Student: The target is a DUF2442 domain-containing protein from Comamonadaceae, possibly just one domain of it: MTAGQSTITAVTALADGVLQLTFADGETVRVDVKPIIGRHPTLRELADPAVFSRAAVGEWGGTVTWGADALELAADNLRARAAQ

The starting binder is a nanobody: QVQLQESGGGLVQAGGSLRLSCAASGSISSIKDMGWYRQAPGKQRELVAHSTSDGRTYYADSVKGRFTISRDNAKNTVYLQMNSLKPEDTAVYYCNALVIIRPGRNKDYWGQGTQVTVSS

The predicted pose of the binder on its target:
């Protein structure tokens, strides 16, 4: 977690397309991913609450993953969005 | 680390043409879904043109037949060719893209915007 990357240690899928993310430095944020999902057909399956609720910490804490190919979002990108 | 930078905006007379570019820099593998959006003063940002990862394109009705979205994957660059420009096309134009660093790792980015001004 020391390589200047945002490393996720926990993720919770909340209602209405919101993720709660905890990072290795202890910071916890909430990010609304509905706009990202809406802009990108590659991510359309994430609009289904049954799919979205399966959010998990991805490889090395570098992503949030929903298990299937192409259904991961990068941790640093999500962190930057939460700061806005 | 990844940045999207628009260029090609400027002042042009009605009937003229401009070609906007959006270059992705940083360590990326490819650009998946992308779109060009615009925002005129006092208005909400609106979708102008979209290119999906599976090759489909969409254009707002107001620009159909005049604007063409395209891409150059070797340069990680996407384009908007704007022909027959009208004063109502005046806006800041933004690109938005879903990019891949490596398989499965998706990132959503916006560019900083480039001004297009069409004089009557």
């Amino acid at each position: 977690m020391t390589a200047g990357q945002s490393t996720i240690t926990a993720v919770t899928a909340l209602a209405d397309g919101v993720l709660q993310l905890t990072f290795a430095d202890g910071e916890t944020v909430r990010v609304d991913v509905k706009p990202i999902i809406g802009r990108h057909p590659t991510l359309r399956e994430l609009a289904d609450p049954a799919v979205f609720s399966r959010a998990a910490v991805g490889e090395w804490g570098g992503t949030v993953t929903w298990g299937a190919d192409a259904l991961e979002l990068a941790a640093d990108n999500l962190r930057a969005r939460a700061a806005q | 680390q990844v940045q999207l930078q628009e260029s090609g905006g400027g002042l042009v007379q009605a009937g003229g043409s401009l070609r906007l570019s959006c270059a992705a820099s940083g360590s990326i593998s490819s650009i998946k879904d992308m779109g060009w959006y615009r925002q005129a003063p006092g208005k909400q940002r609106e979708l102008v043109a979209h290119s999906t990862s599976d090759g489909r394109t969409y254009y707002a009705d107001s620009v159909k037949g005049r604007f063409t979205i395209s891409r150059d994957n070797a340069k990680n660059t996407v384009y908007l060719q704007m022909n027959s420009l009208k004063p109502e096309d005046t806006a800041v134009y933004y690109c938005n893209a879903l990019v891949i660093i490596r398989p499965g790792r998706n990132k959503d980015y916006w560019g900083q915007g480039t001004q297009v001004t069409v004089s009557s």

Numbering runs sequentially along each chain, with no antibody scheme. Where does the nanobody sit?

Tutor: The site includes the target's helical I36 and R39, its H40–L43 loop, a strand from A70 to A74 with D69 and T63 nearby, and helical D76, N77 and R81. The binder's CDR1 and CDR2 meet the loop, while CDR3 reaches across to the strand. All structures and binding outcomes here are computed, not measured. Each candidate is compared with the baseline, the best design so far.

Student: Would G104S, in CDR3, change predicted binding?

Tutor: Yes, it weakens. G104 only grazes target E72, and the serine candidate has no reliable pose. Glycine's flexibility may matter in this version of the loop, but the contacts don't settle it. The baseline stays.

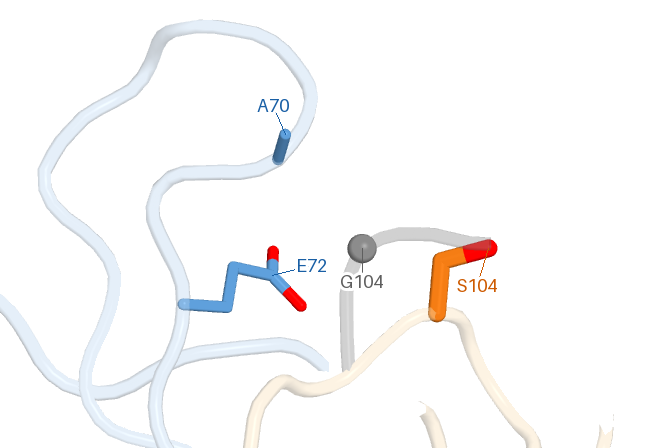
G104S overlaid on the baseline pose near target A70 and E72, with the old side chain gray, the new one orange and target residues blue. In every panel, a dashed line is a polar contact in that particular model; the discussion ignores those that don't recur across predictions.

Student: Is the binder improved by T57K, in CDR2?

Tutor: It appears not; predicted binding worsens, so T57 remains. It has no consistent contact with the target, which leaves it unexplained why the lysine candidate fails to settle into a pose.

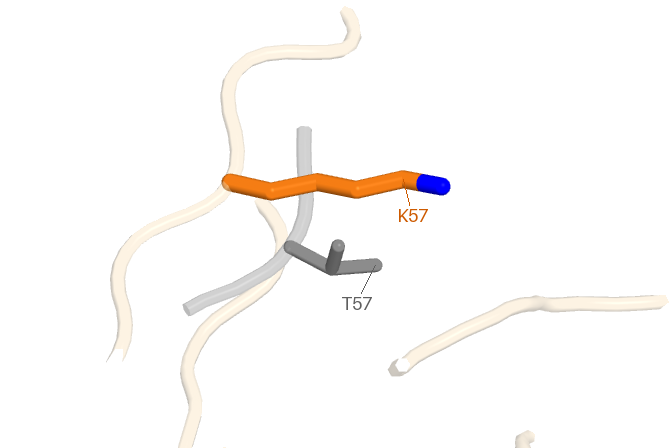
T57K, with no target residue close enough to draw.

Student: Would D33I/N96W/A97Y strengthen the modelled grip?

Tutor: No, it weakens it greatly, and we drop it. In the baseline, CDR1's D33 lies against target H40 and P41 and hydrogen-bonds to T42. In CDR3, N96 hydrogen-bonds to target R39 and H40, and A97 brushes H40. The candidate has no dependable pose. Lost polar partners and added bulk are plausible causes, but no single mutation can be blamed.

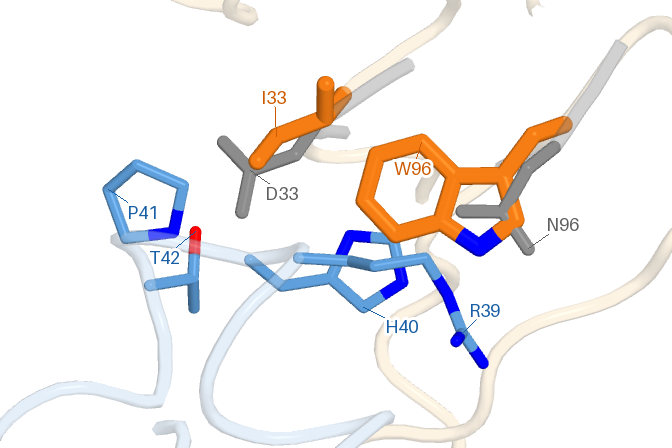
D33I and N96W overlaid on the baseline pose, with target R39, H40, P41 and T42.

Student: Is it true that R56K/L98G/K107H would leave binding unaffected?

Tutor: No, predicted binding falls sharply, with no credible pose. CDR2's R56 has no lasting contact, but CDR3's L98 rests on target H40, T42 and L43, and K107 forms a salt bridge with target D76. Glycine removes that packing side chain and histidine is usually uncharged, though their effects can't be separated. The baseline holds.

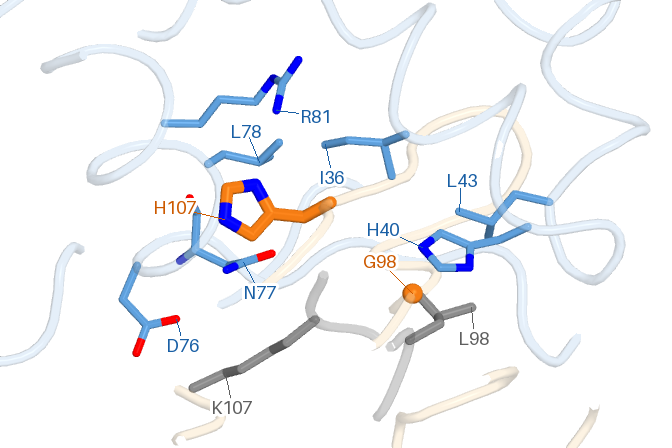
L98G and K107H overlaid on the baseline pose, with target residues including H40, L43, D76 and N77.

Student: Would R105L, in CDR3, make the binder bind any differently?

Tutor: Yes, more strongly in the prediction, and it becomes the baseline. Arginine lies on target G62, T63 and A74; leucine settles against T63, E72, L73 and A74. Binder R102 gains a salt bridge to E72, G104 a backbone hydrogen bond to it, and N106 contact with target L43, while N96 stops packing against R39. A compact hydrophobic side chain probably seats the loop better along the strand.

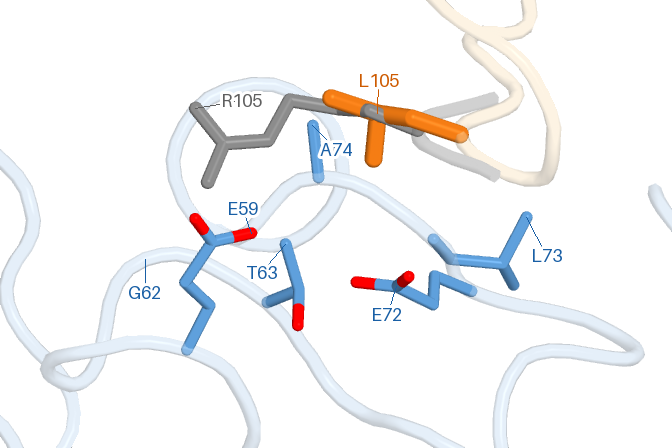
R105L with target residues including T63, E72, L73 and A74.

Student: Does S53T/A97S/L98I improve it?

Tutor: Apparently not; computed binding is weaker, so none is kept. Binder positions 53 and 97 still only skim target T42 and H40, respectively. I98 keeps H40 and L43 but loses T42. Binder H50 also loses its packing on P41, although N96 regains R39. Isoleucine's earlier branching may fit less well, but it isn't tested alone.

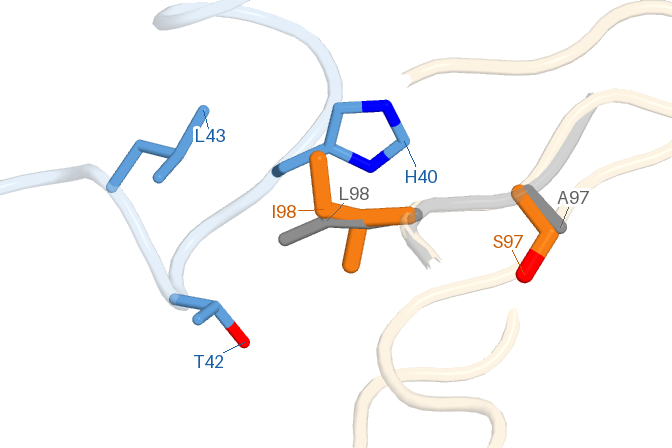
L98I and A97S with target H40, T42 and L43.

Student: With L105 in place, would G104S strengthen the grip?

Tutor: Yes, predicted binding strengthens, and we carry it forward. Serine retains glycine's backbone hydrogen bond with target E72 and adds hydrogen bonds to E72 and the backbone of D69. The same mutation scores worse beside R105, so L105 seems to position the loop where a hydroxyl is useful.

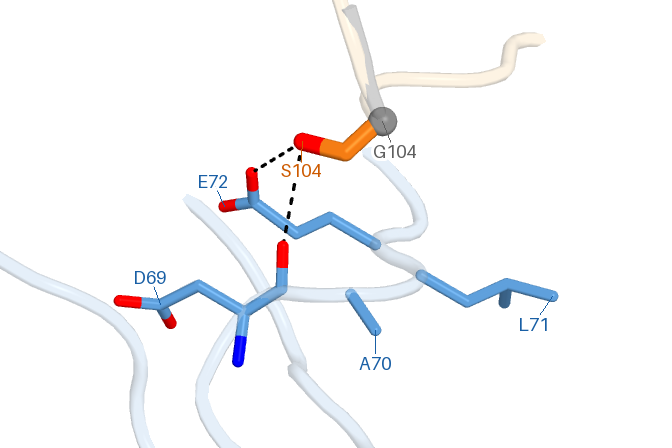
G104S with target D69, A70, L71 and E72.

Student: Would A97H leave binding unaffected?

Tutor: No, a large drop is predicted, and A97 stays. Alanine hardly reaches target H40, yet with histidine no convincing pose emerges. There may be no room for a ring between N96 and L98, which both engage the target.

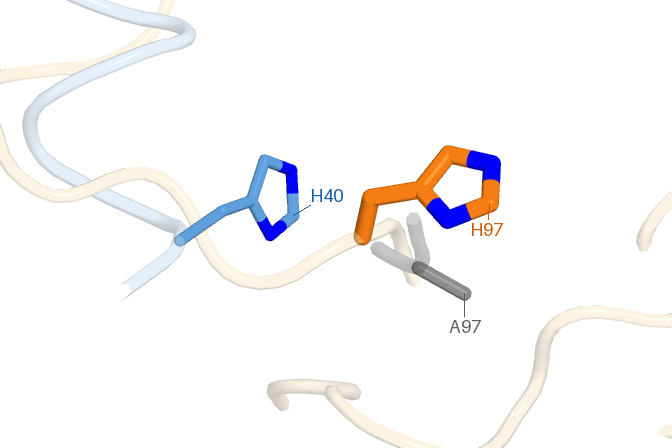
A97H overlaid on the baseline pose near target H40.

Student: Would H50Q/T52V/L98N change how well it binds?

Tutor: Yes, it is predicted to bind far more weakly and is discarded. CDR2's H50 and T52 both lean on target P41, and H50 hydrogen-bonds to the backbone of R39. With those replaced and greasy L98 made polar, the pose becomes uncertain. All face the same stretch of target, so the cause could be shared.

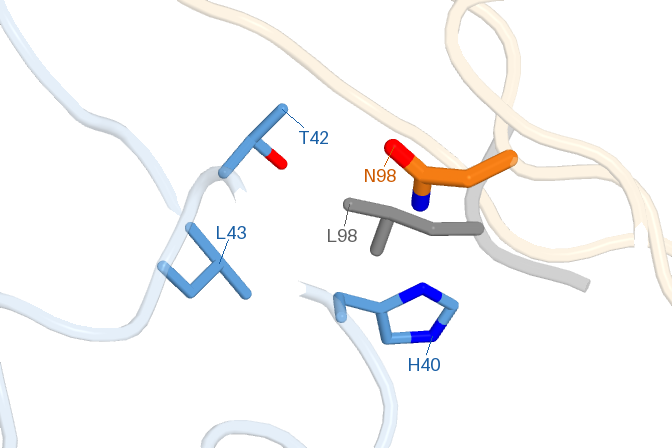
L98N with target H40, T42 and L43.

Student: Is the binder improved by D33N?

Tutor: It appears not; modelled binding is much worse, without a trustworthy pose, so D33 remains. Aspartate hydrogen-bonds to both the side chain and backbone of target T42. Asparagine is nearly the same size, but loses the charge and swaps an acceptor oxygen for a donor group. That suggests the carboxylate itself matters.

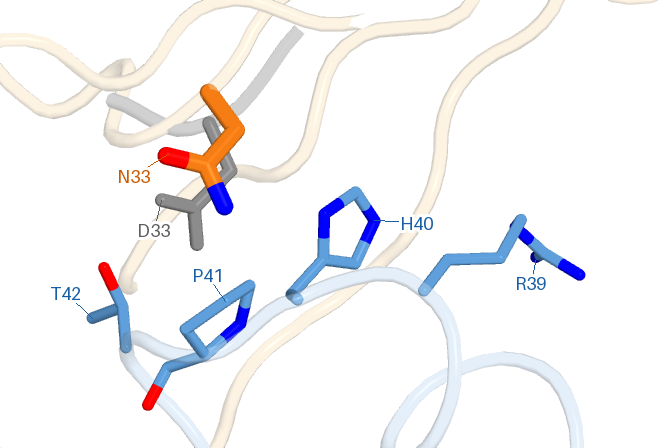
D33N overlaid on the baseline pose, with target R39, H40, P41 and T42.

Student: Would K107Y tighten the grip?

Tutor: Yes, the predictions favor it, making it the baseline. Lysine contacts target A74 and N77 and pairs with D76. Tyrosine lies against all of them and hydrogen-bonds to D76. Its broad ring may more than repay the lost salt bridge.

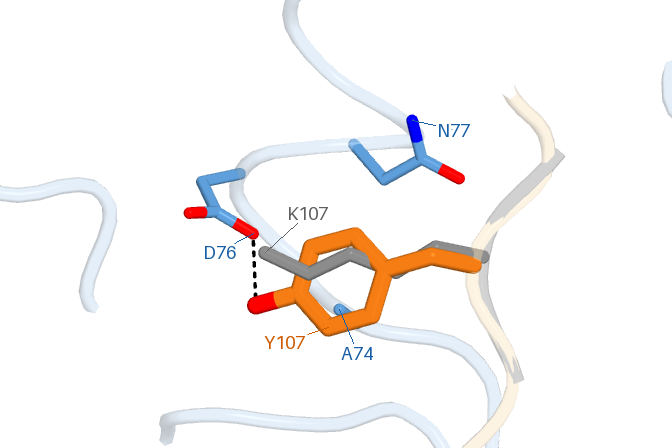
K107Y with target A74, D76 and N77.

Student: On this baseline, is it true that T57K leaves binding unaffected?

Tutor: Yes, essentially, according to the prediction, and it isn't adopted. Neither residue makes steady contact with the target. Its earlier penalty may reflect a more fragile starting pose.

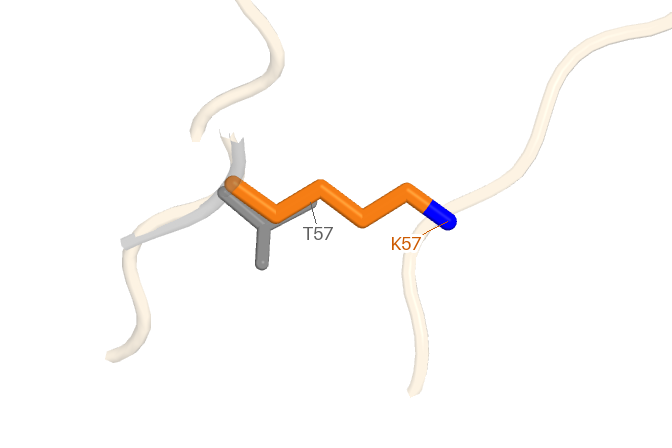
T57K, with no target residue within drawing range.

Student: Would R102G, in CDR3, alter binding?

Tutor: Yes, it is expected to weaken, so we keep R102. The salt bridge to target E72 disappears, glycine offers no stable contact instead, and binder S104 loses its hydrogen bond to D69's backbone. Arginine likely helps hold this turn against the acidic strand.

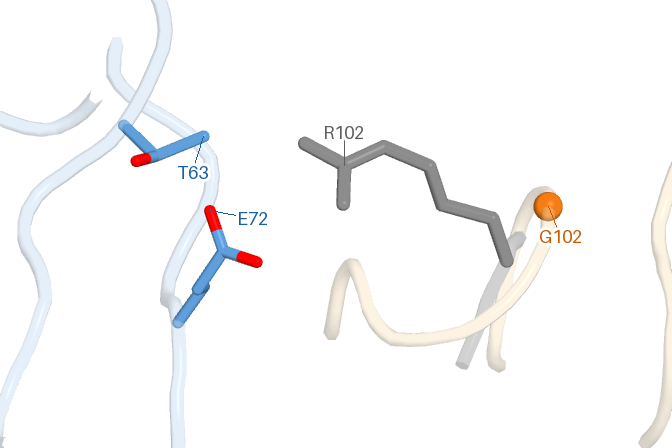
R102G with target T63 and E72.

Student: Is S104D an improvement?

Tutor: It seems not; predicted binding declines, and serine stays. Aspartate keeps the backbone bond with target E72 and touches A70, but loses serine's other hydrogen bonds to D69 and E72. It also puts a negative charge between those acidic residues, which probably repel it.

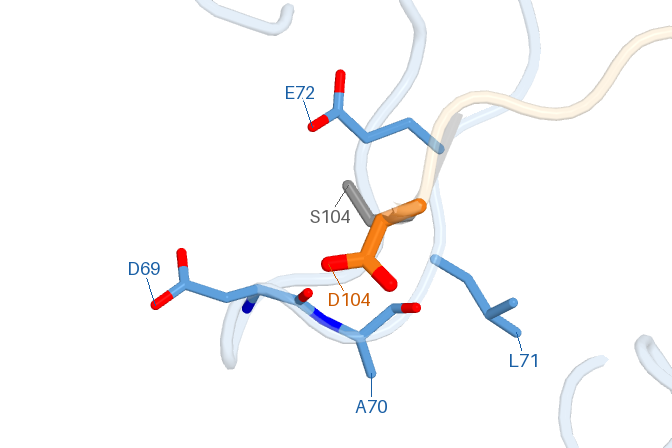
S104D with target D69, A70, L71 and E72.

Student: Would A97V strengthen the grip?

Tutor: No, computed binding stays roughly where it is, as does the baseline. Valine, like alanine, scarcely touches target H40. The position seems to accept modest growth, though not histidine's ring.

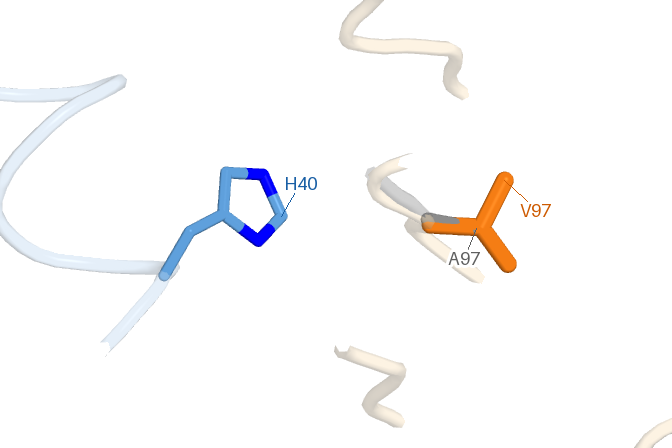
A97V near target H40.

Student: Would T52D/I100T/Y107G leave binding unaffected?

Tutor: No, predicted binding rises, and this becomes the baseline. D52 rests on target P41 as threonine does, and CDR3 position 100 has no regular contact either way. G107 gives up tyrosine's contacts, only brushing N77. Meanwhile binder Y109 comes to lie on N77, D108 packs against H40, and S104 exchanges a hydrogen bond to E72 for one to A70's backbone. Glycine may let CDR3 resettle, but no mutation can be credited individually.

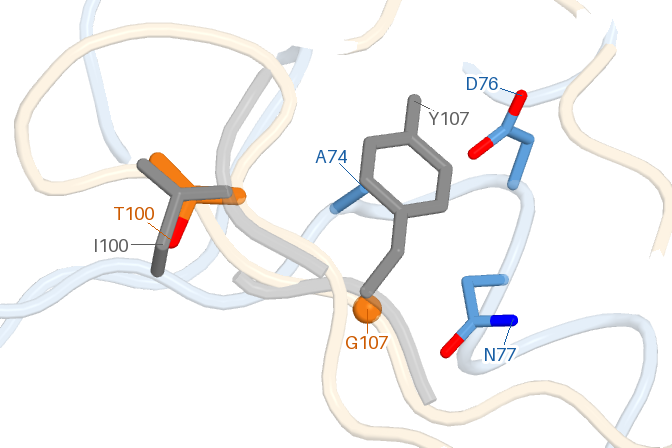
Y107G and I100T with target A74, D76 and N77.

Student: Would S104Y make it bind any differently?

Tutor: No, essentially no differently in the model, so S104 stays. Tyrosine keeps the backbone pairing with target E72 and replaces the hydrogen bond to A70 with packing on D69 and A70. Binder N106 loses a hydrogen bond to E72's backbone. The gains and losses seem to cancel.

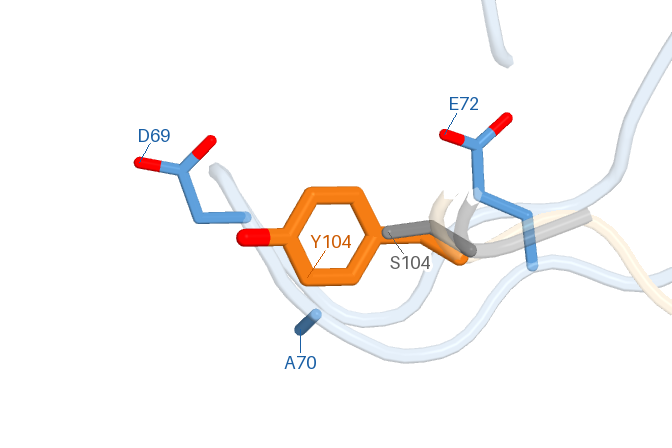
S104Y with target D69, A70 and E72.

Student: Is the binder improved by S53T?

Tutor: It appears not; predicted binding is about the same, and the baseline stands. Either residue just skims target T42. Binder R102 picks up a salt bridge to target E59, with no evident benefit.

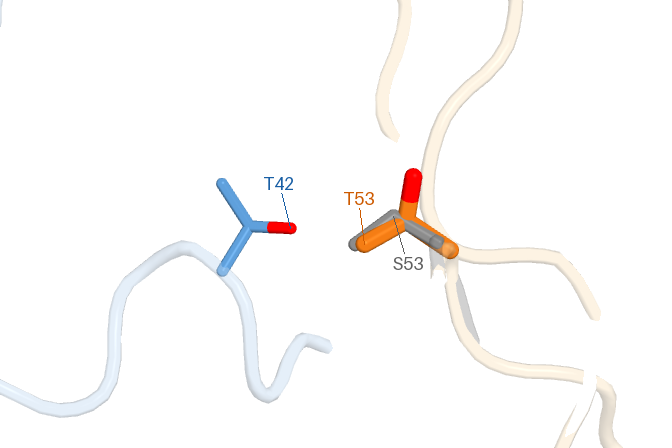
S53T near target T42.

Student: Which design comes out best overall?

Tutor: The one carrying T52D/I100T/G104S/R105L/K107G relative to the start. It has a confidently modelled interface and is predicted to bind far better than the starting nanobody.

Its sequence is: QVQLQESGGGLVQAGGSLRLSCAASGSISSIKDMGWYRQAPGKQRELVAHSDSDGRTYYADSVKGRFTISRDNAKNTVYLQMNSLKPEDTAVYYCNALVTIRPSLNGDYWGQGTQVTVSS

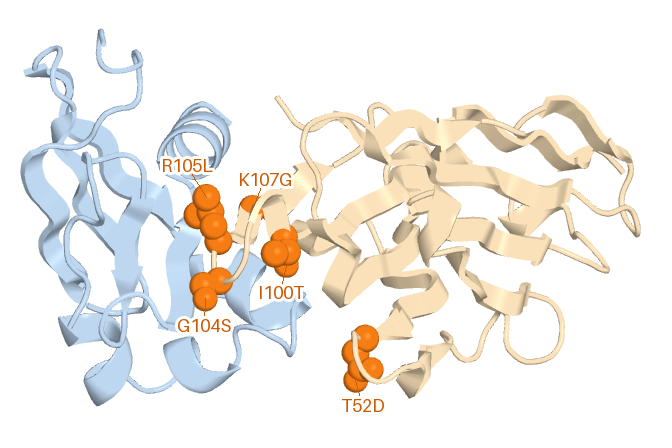
The final complex, with the target pale blue, the binder pale orange and side chains that differ from the start as orange spheres.

Student: So what does this target want from a binder?

Tutor: At the target's H40–L43 loop, the predictions favor a carboxylate at binder position 33, hydrogen-bonded to T42. They also support retaining H50, N96 and a hydrophobic L98, although those are only changed in combinations.

Along the target's strand, they favor backbone pairing through binder positions 104 and 106, leucine at 105 against T63 and L73, and positive R102 opposite E72. With L105 present, neutral serine suits 104, and tyrosine does about as well. Position 107 needs no positive charge: tyrosine is favored over lysine, and glycine features in the best combination.

Binder D108 forms salt bridges with target R39 and R81, Y37 and W110 rest on R39, and Y109 lies on N77, though none is tested by mutation.

The predictions argue against neutralizing D33, stripping the side chain from R102, placing an acid at 104 or putting a ring at 97. They also show that a mutation's value can depend on its neighbors, as G104S does.